A binder for this site on a (S)-ureidoglycine aminohydrolase cupin domain-containing protein from Pseudomonadota had to meet two kinds of chemistry at once. Nonpolar side chains on the strands lay beside loops bearing acidic residues and exposed backbone. Covering nonpolar surface is generally favorable, but a polar group stripped of its water needs a new partner.

The target sequence was: MTRETILKFGTVEHADAGDLAGWIVVEGRPTMQTAVQHTTADGKVLSGTWRATPGTYHATYTDYEFVHMIAGRIIITPDGGTPVEVGPGDAFVVEADFKGTWKIIEPVTKHFVVRVG

The starting binder, a nanobody, was: EVQLVESGGGLVQPGGSLTLSCAASGFTVSTYHLAWYRQAPGKKRELVAFILRDGDIDYMDSVKGRFTISRDNAKNSVYLQMNSLRAEDTAVYYCAASLSQVPIDSWGQGTLVTVSS

The two are predicted to dock like this:
């Protein structure tokens, strides 16, 4: 069979409710779900869908992430920095050395791309 | 195959200390994110501490100043030093690992810590 080179992300049927490494709850009782929908053959680039409920996490990154917001509202504040609000339709990058809070105001759905390393 | 084996649990009096060990095989601990979780009877599993592959460390608030996570690359192991133990620290403690910003996908079988007079 020939490998498909265009892969549409459809309905997420199986998502993992586990925590992400480097994320710690600091306010409320947020939960998250992650569906990795594509991984490059070398394992270095992962793409998928992330959902989360209201609350606040402190997140410590080691990898670059591109985000496209589908739903929700988040205030993202780098440690010692200026808050950034994001909502549906926004696209943004989280740099690989980011440390800061993600305050989830409204339930979030986002597409993401992470580059490992 | 990624494997994580915890040890060092036991019965200890309030105010006492324990060191938990997590021996890893199938991967090098310095290339993964490592964490300790705990689960008390009737409660959800909760993050206690993490050490990311780049060495970044953080703790849940209730254990800051009492617990220390560390990594020994030569022994391919992760440790949790627990001091000033309290009854509410009673739980099964789990070692956990993930490669990147994906859900934790590798868990040990757990080691029981009981803090009681």
């Amino acid at each position: 069979m020939t490998r498909e080179t265009i892969l549409k992300f459809g309905t997420v049927e199986h998502a993992d409710a586990g925590d992400l490494a480097g994320w710690i709850v600091v306010e409320g009782r947020p939960t998250m779900q992650t569906a990795v929908q594509h991984t490059t053959a070398d394992g270095k680039v992962l793409s998928g869908t992330w959902r989360a409920t209201p609350g606040t996490y402190h997140a410590t990154y080691t990898d670059y992430e591109f985000v496209h917001m589908i739903a929700g509202r988040i205030i993202i504040t780098p440690d010692g920095g200026t808050p950034v609000e994001v909502g549906p339709g926004d696209a943004f990058v989280v740099e690989a050395d980011f440390k800061g809070t993600w305050k989830i105001i409204e339930p979030v759905t986002k597409h993401f791309v992470v580059r490992v390393g | 195959e990624v494997q994580l084996v915890e040890s060092g649990g036991g019965l200890v009096q309030p105010g006492g200390s324990l060191t938990l060990s997590c021996a890893a095989s199938g991967f090098t601990v310095s290339t993964y994110h490592l964490a300790w979780y705990r689960q008390a009877p009737g409660k959800k599993r909760e993050l206690v501490a993490f050490i990311l592959r780049d060495g970044d460390i953080d703790y849940m608030d209730s254990v800051k100043g009492r617990f220390t996570i560390s990594r020994d690359n030569a022994k391919n192991s992760v440790y949790l030093q627990m001091n000033s133990l309290r009854a509410e620290d009673t739980a099964v403690y789990y070692c956990a690992a993930s490669l990147s910003q994906v859900p934790i996908d590798s868990w040990g079988q757990g080691t029981l810590v009981t803090v009681s007079s």

Nothing was tested at the bench; all structures and effects on binding were computed. Residues are numbered sequentially along each chain, without an antibody numbering scheme.

At the start, binder H33 in CDR1 and F50 and L52 in CDR2 together covered target A21, G22, T60 and T62, while binder R53 paired with target D63. CDR3 reached target L20, T34, V36, Y61 and V116, and the binder's framework Y37 hydrogen-bonded to target D19. Each round was built on, and compared with, the best design so far, called the parent.

Round 1 tested D56Q, and predicted affinity went up. The CDR2 aspartate had rested against target T60 and formed a salt bridge with target K99; glutamine kept only the T60 contact. The contacts did not explain the gain, although a salt bridge may not repay the cost of desolvating its charges. This variant became the parent.

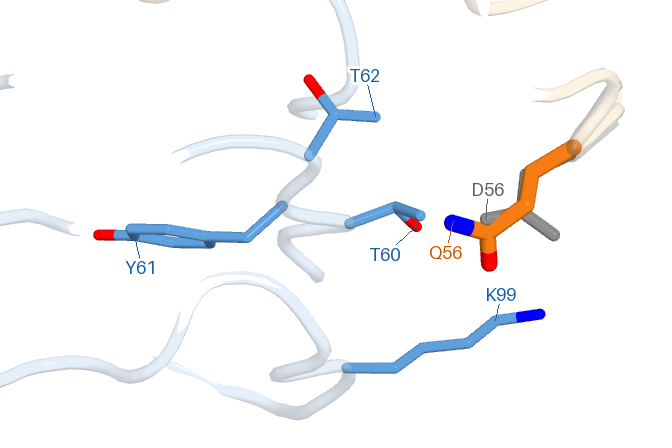
D56Q is shown with the old side chain in gray, the new one in orange, and target T60, Y61, T62 and K99 in blue. These views use one predicted model apiece and draw its polar contacts as dashes; the description keeps to bonds found in a majority of the models.

As for F50N in round 2, the binder ended up with far weaker predicted binding. The CDR2 phenylalanine had covered target G22 and I24, whereas the smaller, polar asparagine only grazed G22. Binder Y37 and L47 also lost their contacts with target D19 and I24, respectively. Reduced nonpolar packing probably contributed, and F50 was kept.

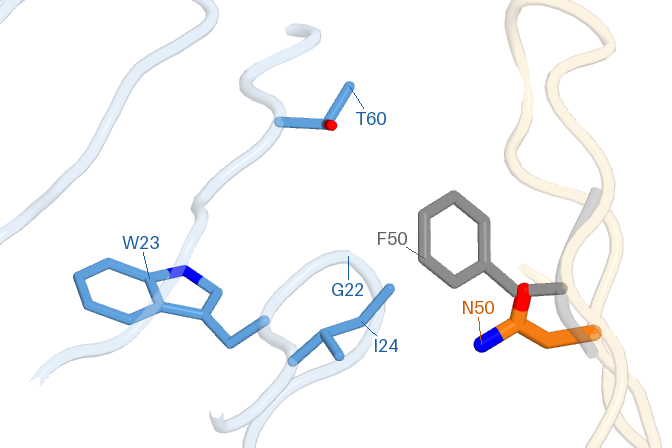
F50N is shown beside target G22, W23, I24 and T60.

In silico, L52F in round 3 lowered affinity sharply. The CDR2 leucine had fitted among target A21, G22, T60 and T62. The variant could not be placed reliably on the target, so it remained an inference that a larger, rigid ring was too much for this space. Leucine stayed.

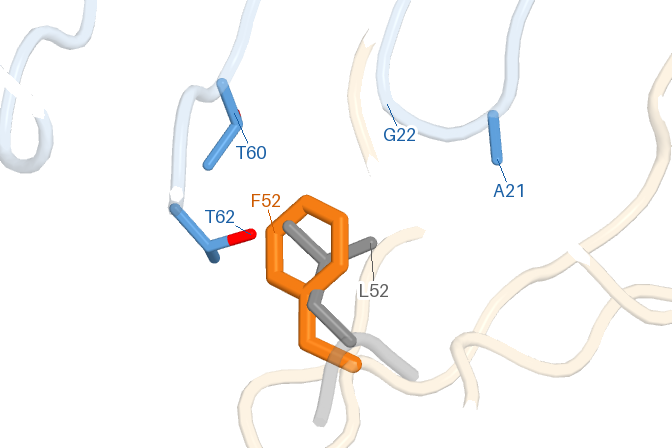
L52F is shown among target A21, G22, T60 and T62.

Round 4 brought the H33M/R53Y variant: it was predicted to bind worse. In CDR1, methionine lost histidine's hydrogen bond to target T62 and most of its packing. In CDR2, tyrosine replaced the salt bridge to target D63 with hydrogen bonds to D63 and the T62 backbone. Either substitution could have been responsible, and neither was kept.

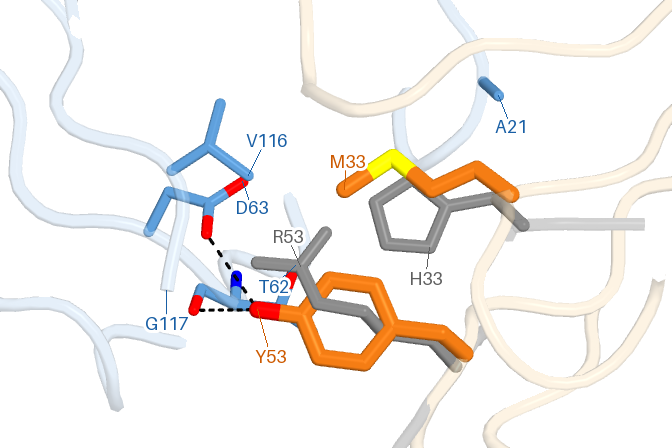
H33M/R53Y is shown with target A21, T62 and D63.

Round 5 tested Y59F/S100N, and predicted affinity stayed about level. CDR2 position 59 only brushed target I24, with or without its hydroxyl. In CDR3, asparagine preserved serine's contact with target V116 but lost its hydrogen bond to target D63. That bond seemed dispensable in this combination, but the parent was unchanged.

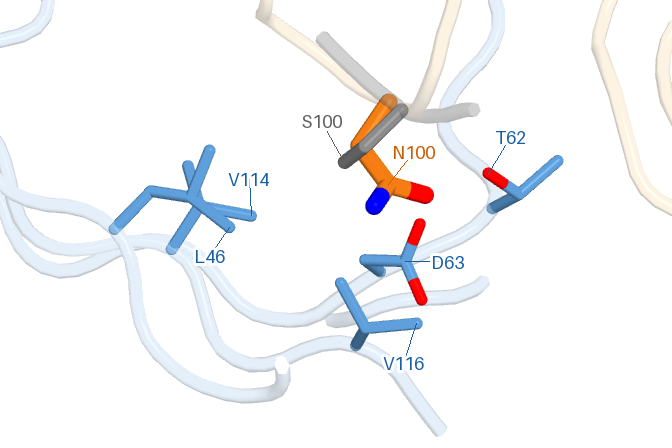
S100N is shown near target T62, D63 and V116.

With S100M in round 6, the binder ended up binding worse in the model. Methionine gave up both the bond to target D63 and the packing against target V116, leaving only glancing contacts. Together with round 5, this suggested that a compact polar residue suited this CDR3 position better than a long nonpolar one.

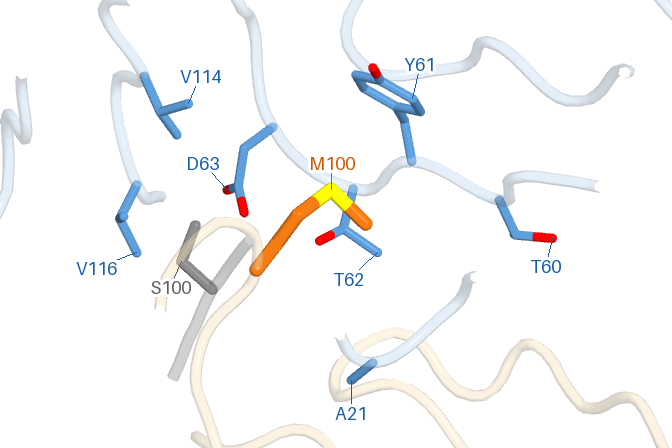
S100M is shown near target A21, D63 and V116.

In silico, F50L in round 7 lowered affinity. Leucine settled against target A21 instead of G22 and I24, and hydrogen bonds from binder H33 to target T62 and binder Y37 to target D19 disappeared. Being nonpolar was apparently not enough here; the reach and flat face of the ring may have mattered too.

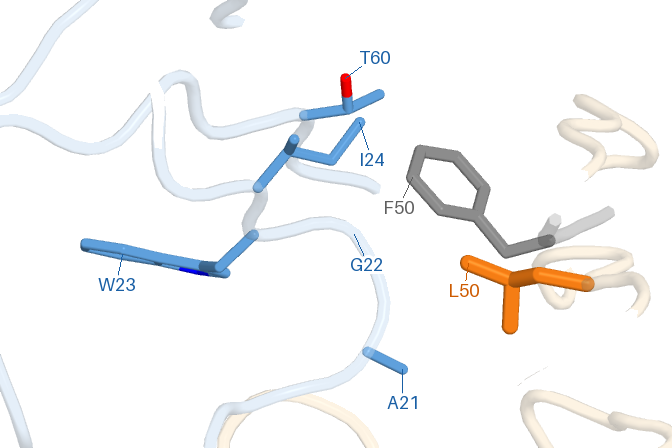
F50L is shown beside target A21, G22 and I24.

Round 8 brought the F50N/V102D variant: it was predicted to bind about as well as the parent. This time binder N50 met target A21 and hydrogen-bonded to the G22 backbone, while CDR3 position 102 moved from target V36 to L46. Compared with round 2, V102D offset a large loss, perhaps by shifting the binder so that asparagine found a partner. One substitution's effect can thus depend on another. The pair was not carried forward.

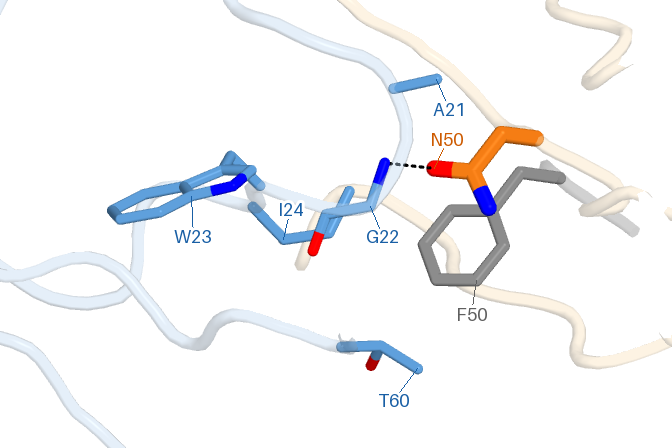
F50N is shown with target A21, G22, W23 and I24.

Round 9 tested L99F, and predicted affinity was essentially flat. The CDR3 leucine had scarcely reached target V116, whereas phenylalanine lay against it. An added nonpolar contact evidently did not guarantee a gain, and the parent stayed.

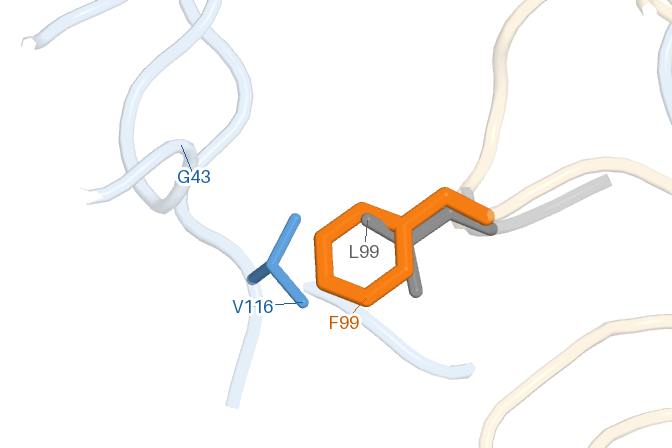
L99F is shown near target G43 and V116.

As for Q56S in round 10, the binder was expected to bind about as well as before. The shorter serine gave up glutamine's packing against target T60 and only skimmed T60 and K99. Since two neutral residues performed alike, the benefit in round 1 may have come from removing the negative charge. Q56 was retained.

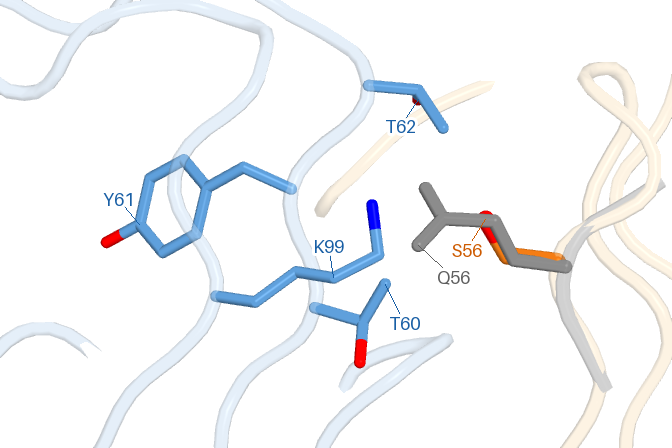
Q56S is shown near target T60 and K99.

In silico, D58Y/S98W in round 11 reduced affinity. CDR2 position 58 still leaned on target I24, and the CDR3 tryptophan pressed against target A21, which serine had hardly reached. However, binder Y37 and L47 lost their contacts with target D19 and I24. The added bulk may have displaced the framework, though neither substitution was tested alone.

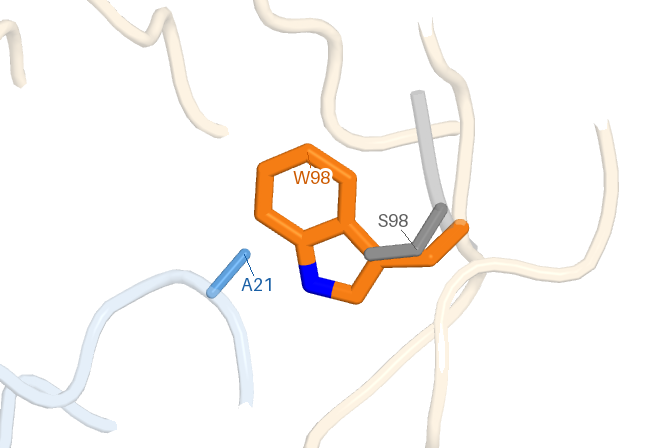
S98W is shown beside target A21.

Round 12 brought the F50L/V102T variant: its modelled binding was weaker. Leucine again met target A21 in place of G22 and I24, while the CDR3 threonine traded target V36 for L46 and V114. The outcome resembled that of F50L alone, so threonine apparently could not make up for the missing ring.

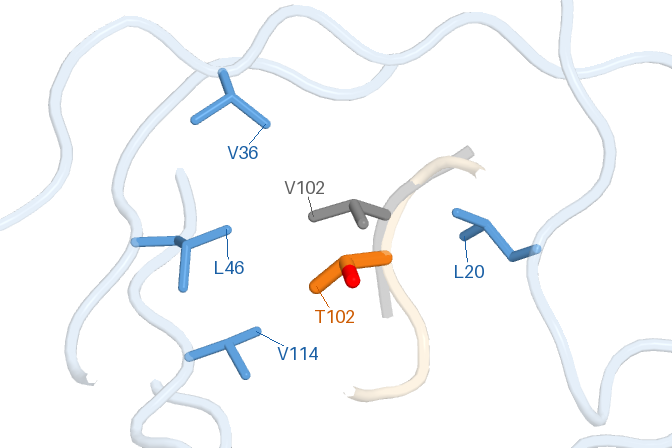
V102T is shown among target L20, V36, L46 and V114.

Round 13 tested R53Y/D58G, and predicted affinity fell steeply. Tyrosine contacted target T62 and bonded to its backbone, but the salt bridge to target D63 was gone. Glycine, also in CDR2, surrendered most of the contact with target I24 and may have loosened the backbone. Both variants containing R53Y had fared poorly, which suggested a role for the charge pair without isolating it.

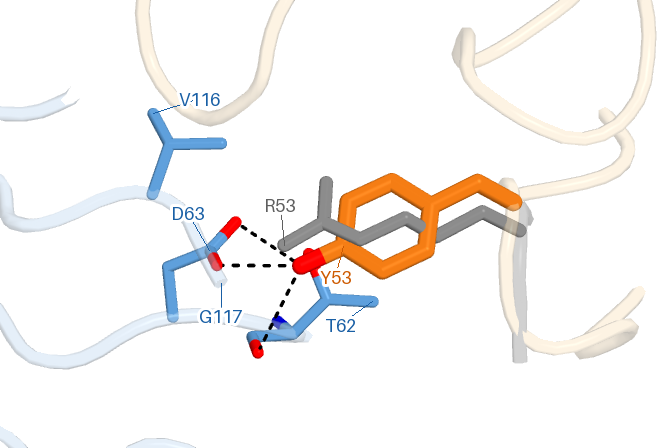
R53Y is shown near target T62, D63, V116 and G117.

With H33N/Q101H in round 14, the binder ended up with about the same predicted affinity. The CDR1 asparagine kept target A21 but let go of T62, which gained hydrogen bonds from binder R53 and S100. The CDR3 histidine kept target Y61 and added V114. Gains and losses may have balanced, and neither substitution was adopted.

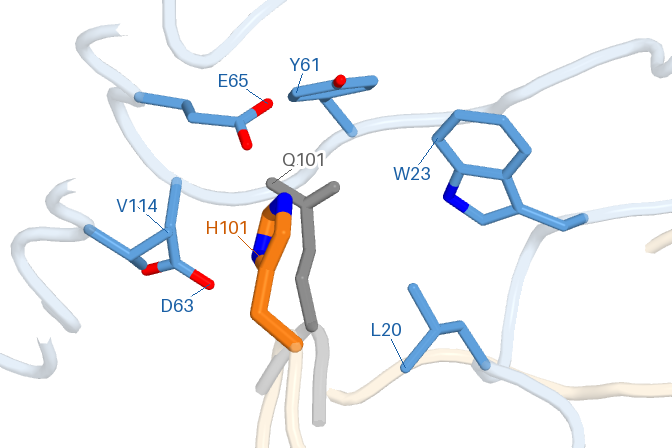
Q101H is shown among target W23, Y61, D63 and V114.

In silico, L99W/I104H in round 15 raised affinity. Tryptophan lay against target V116 and hydrogen-bonded to the backbone of target G43. Further along CDR3, histidine only brushed target D19 and A21, and position 104 lost its backbone hydrogen bond to D19. Tryptophan's ring NH, which phenylalanine lacked in round 9, offered a plausible explanation, but the credit belonged to the pair. Both joined D56Q in the new parent.

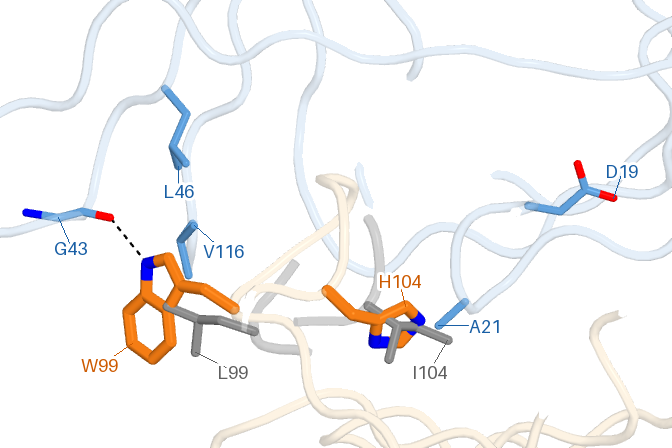
L99W/I104H is shown with target D19, A21, G43 and V116.

Round 16 brought F50L onto this parent: the variant was predicted to bind far worse. Phenylalanine had now spanned target A21, G22 and I24, and leucine held only G22. A new hydrogen bond between binder D58 and target H58 did not compensate. The penalty exceeded that in round 7, perhaps because the ring had more packing to lose.

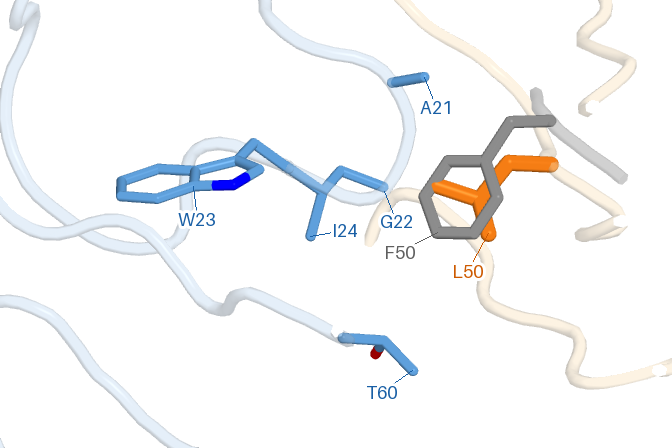
F50L is shown with target A21, G22, I24 and T60.

Round 17 tested S100F, and predicted affinity went down. The ring spread across target T39, G43, K44, V45, L46 and V116, but serine's hydrogen bond to target D63 was lost, and neighboring binder Q101 took new partners. As with methionine, a large nonpolar residue may have rearranged CDR3 at a cost that its contacts did not repay. Serine stayed.

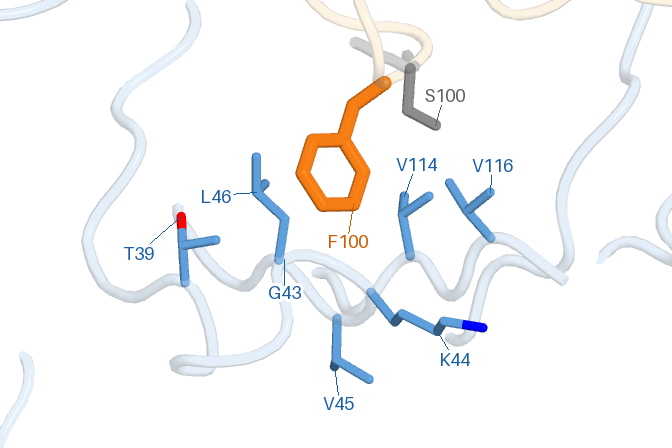
S100F is shown among target T39, G43, K44, V45, L46 and V116.

The best design of the series carried D56Q/L99W/I104H. It was predicted to bind far better than the start, and its interface was modelled with confidence.

Its sequence was: EVQLVESGGGLVQPGGSLTLSCAASGFTVSTYHLAWYRQAPGKKRELVAFILRDGQIDYMDSVKGRFTISRDNAKNSVYLQMNSLRAEDTAVYYCAASWSQVPHDSWGQGTLVTVSS

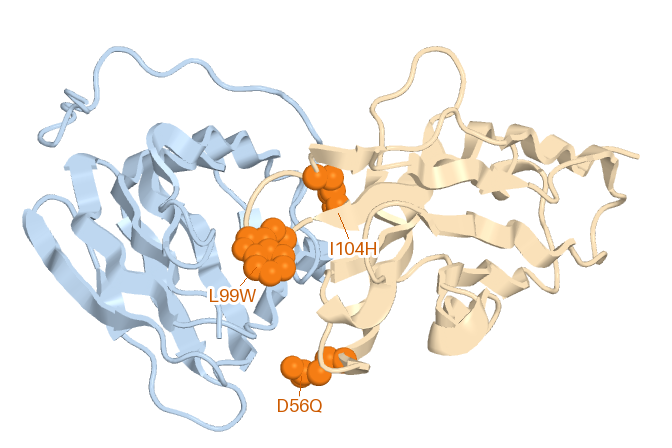
The whole final complex is shown with the target in pale blue, the binder in pale orange and the D56Q/L99W/I104H side chains as orange spheres.

For this target, the predictions favored a closely fitted nonpolar center in CDR2, with an aromatic F50 over target A21, G22 and I24, and leucine at 52 between target A21, G22, T60 and T62. Beside it they favored polar partners for target T62 and D63: histidine at binder position 33, a positive R53 and a small polar residue at 100. Binder position 56 did best neutral, as glutamine or serine. In CDR3, W99 together with H104 was preferred, the tryptophan reaching target G43 and V116, while binder Q101, V102 and P103 covered target Y61, V36, L46, L20 and T34.

The predictions argued against phenylalanine at binder position 52, large nonpolar residues at 100, the bulky D58Y/S98W pair and both combinations that removed R53. They also disfavored giving up the ring at 50, a loss tolerated only when asparagine there was accompanied by V102D.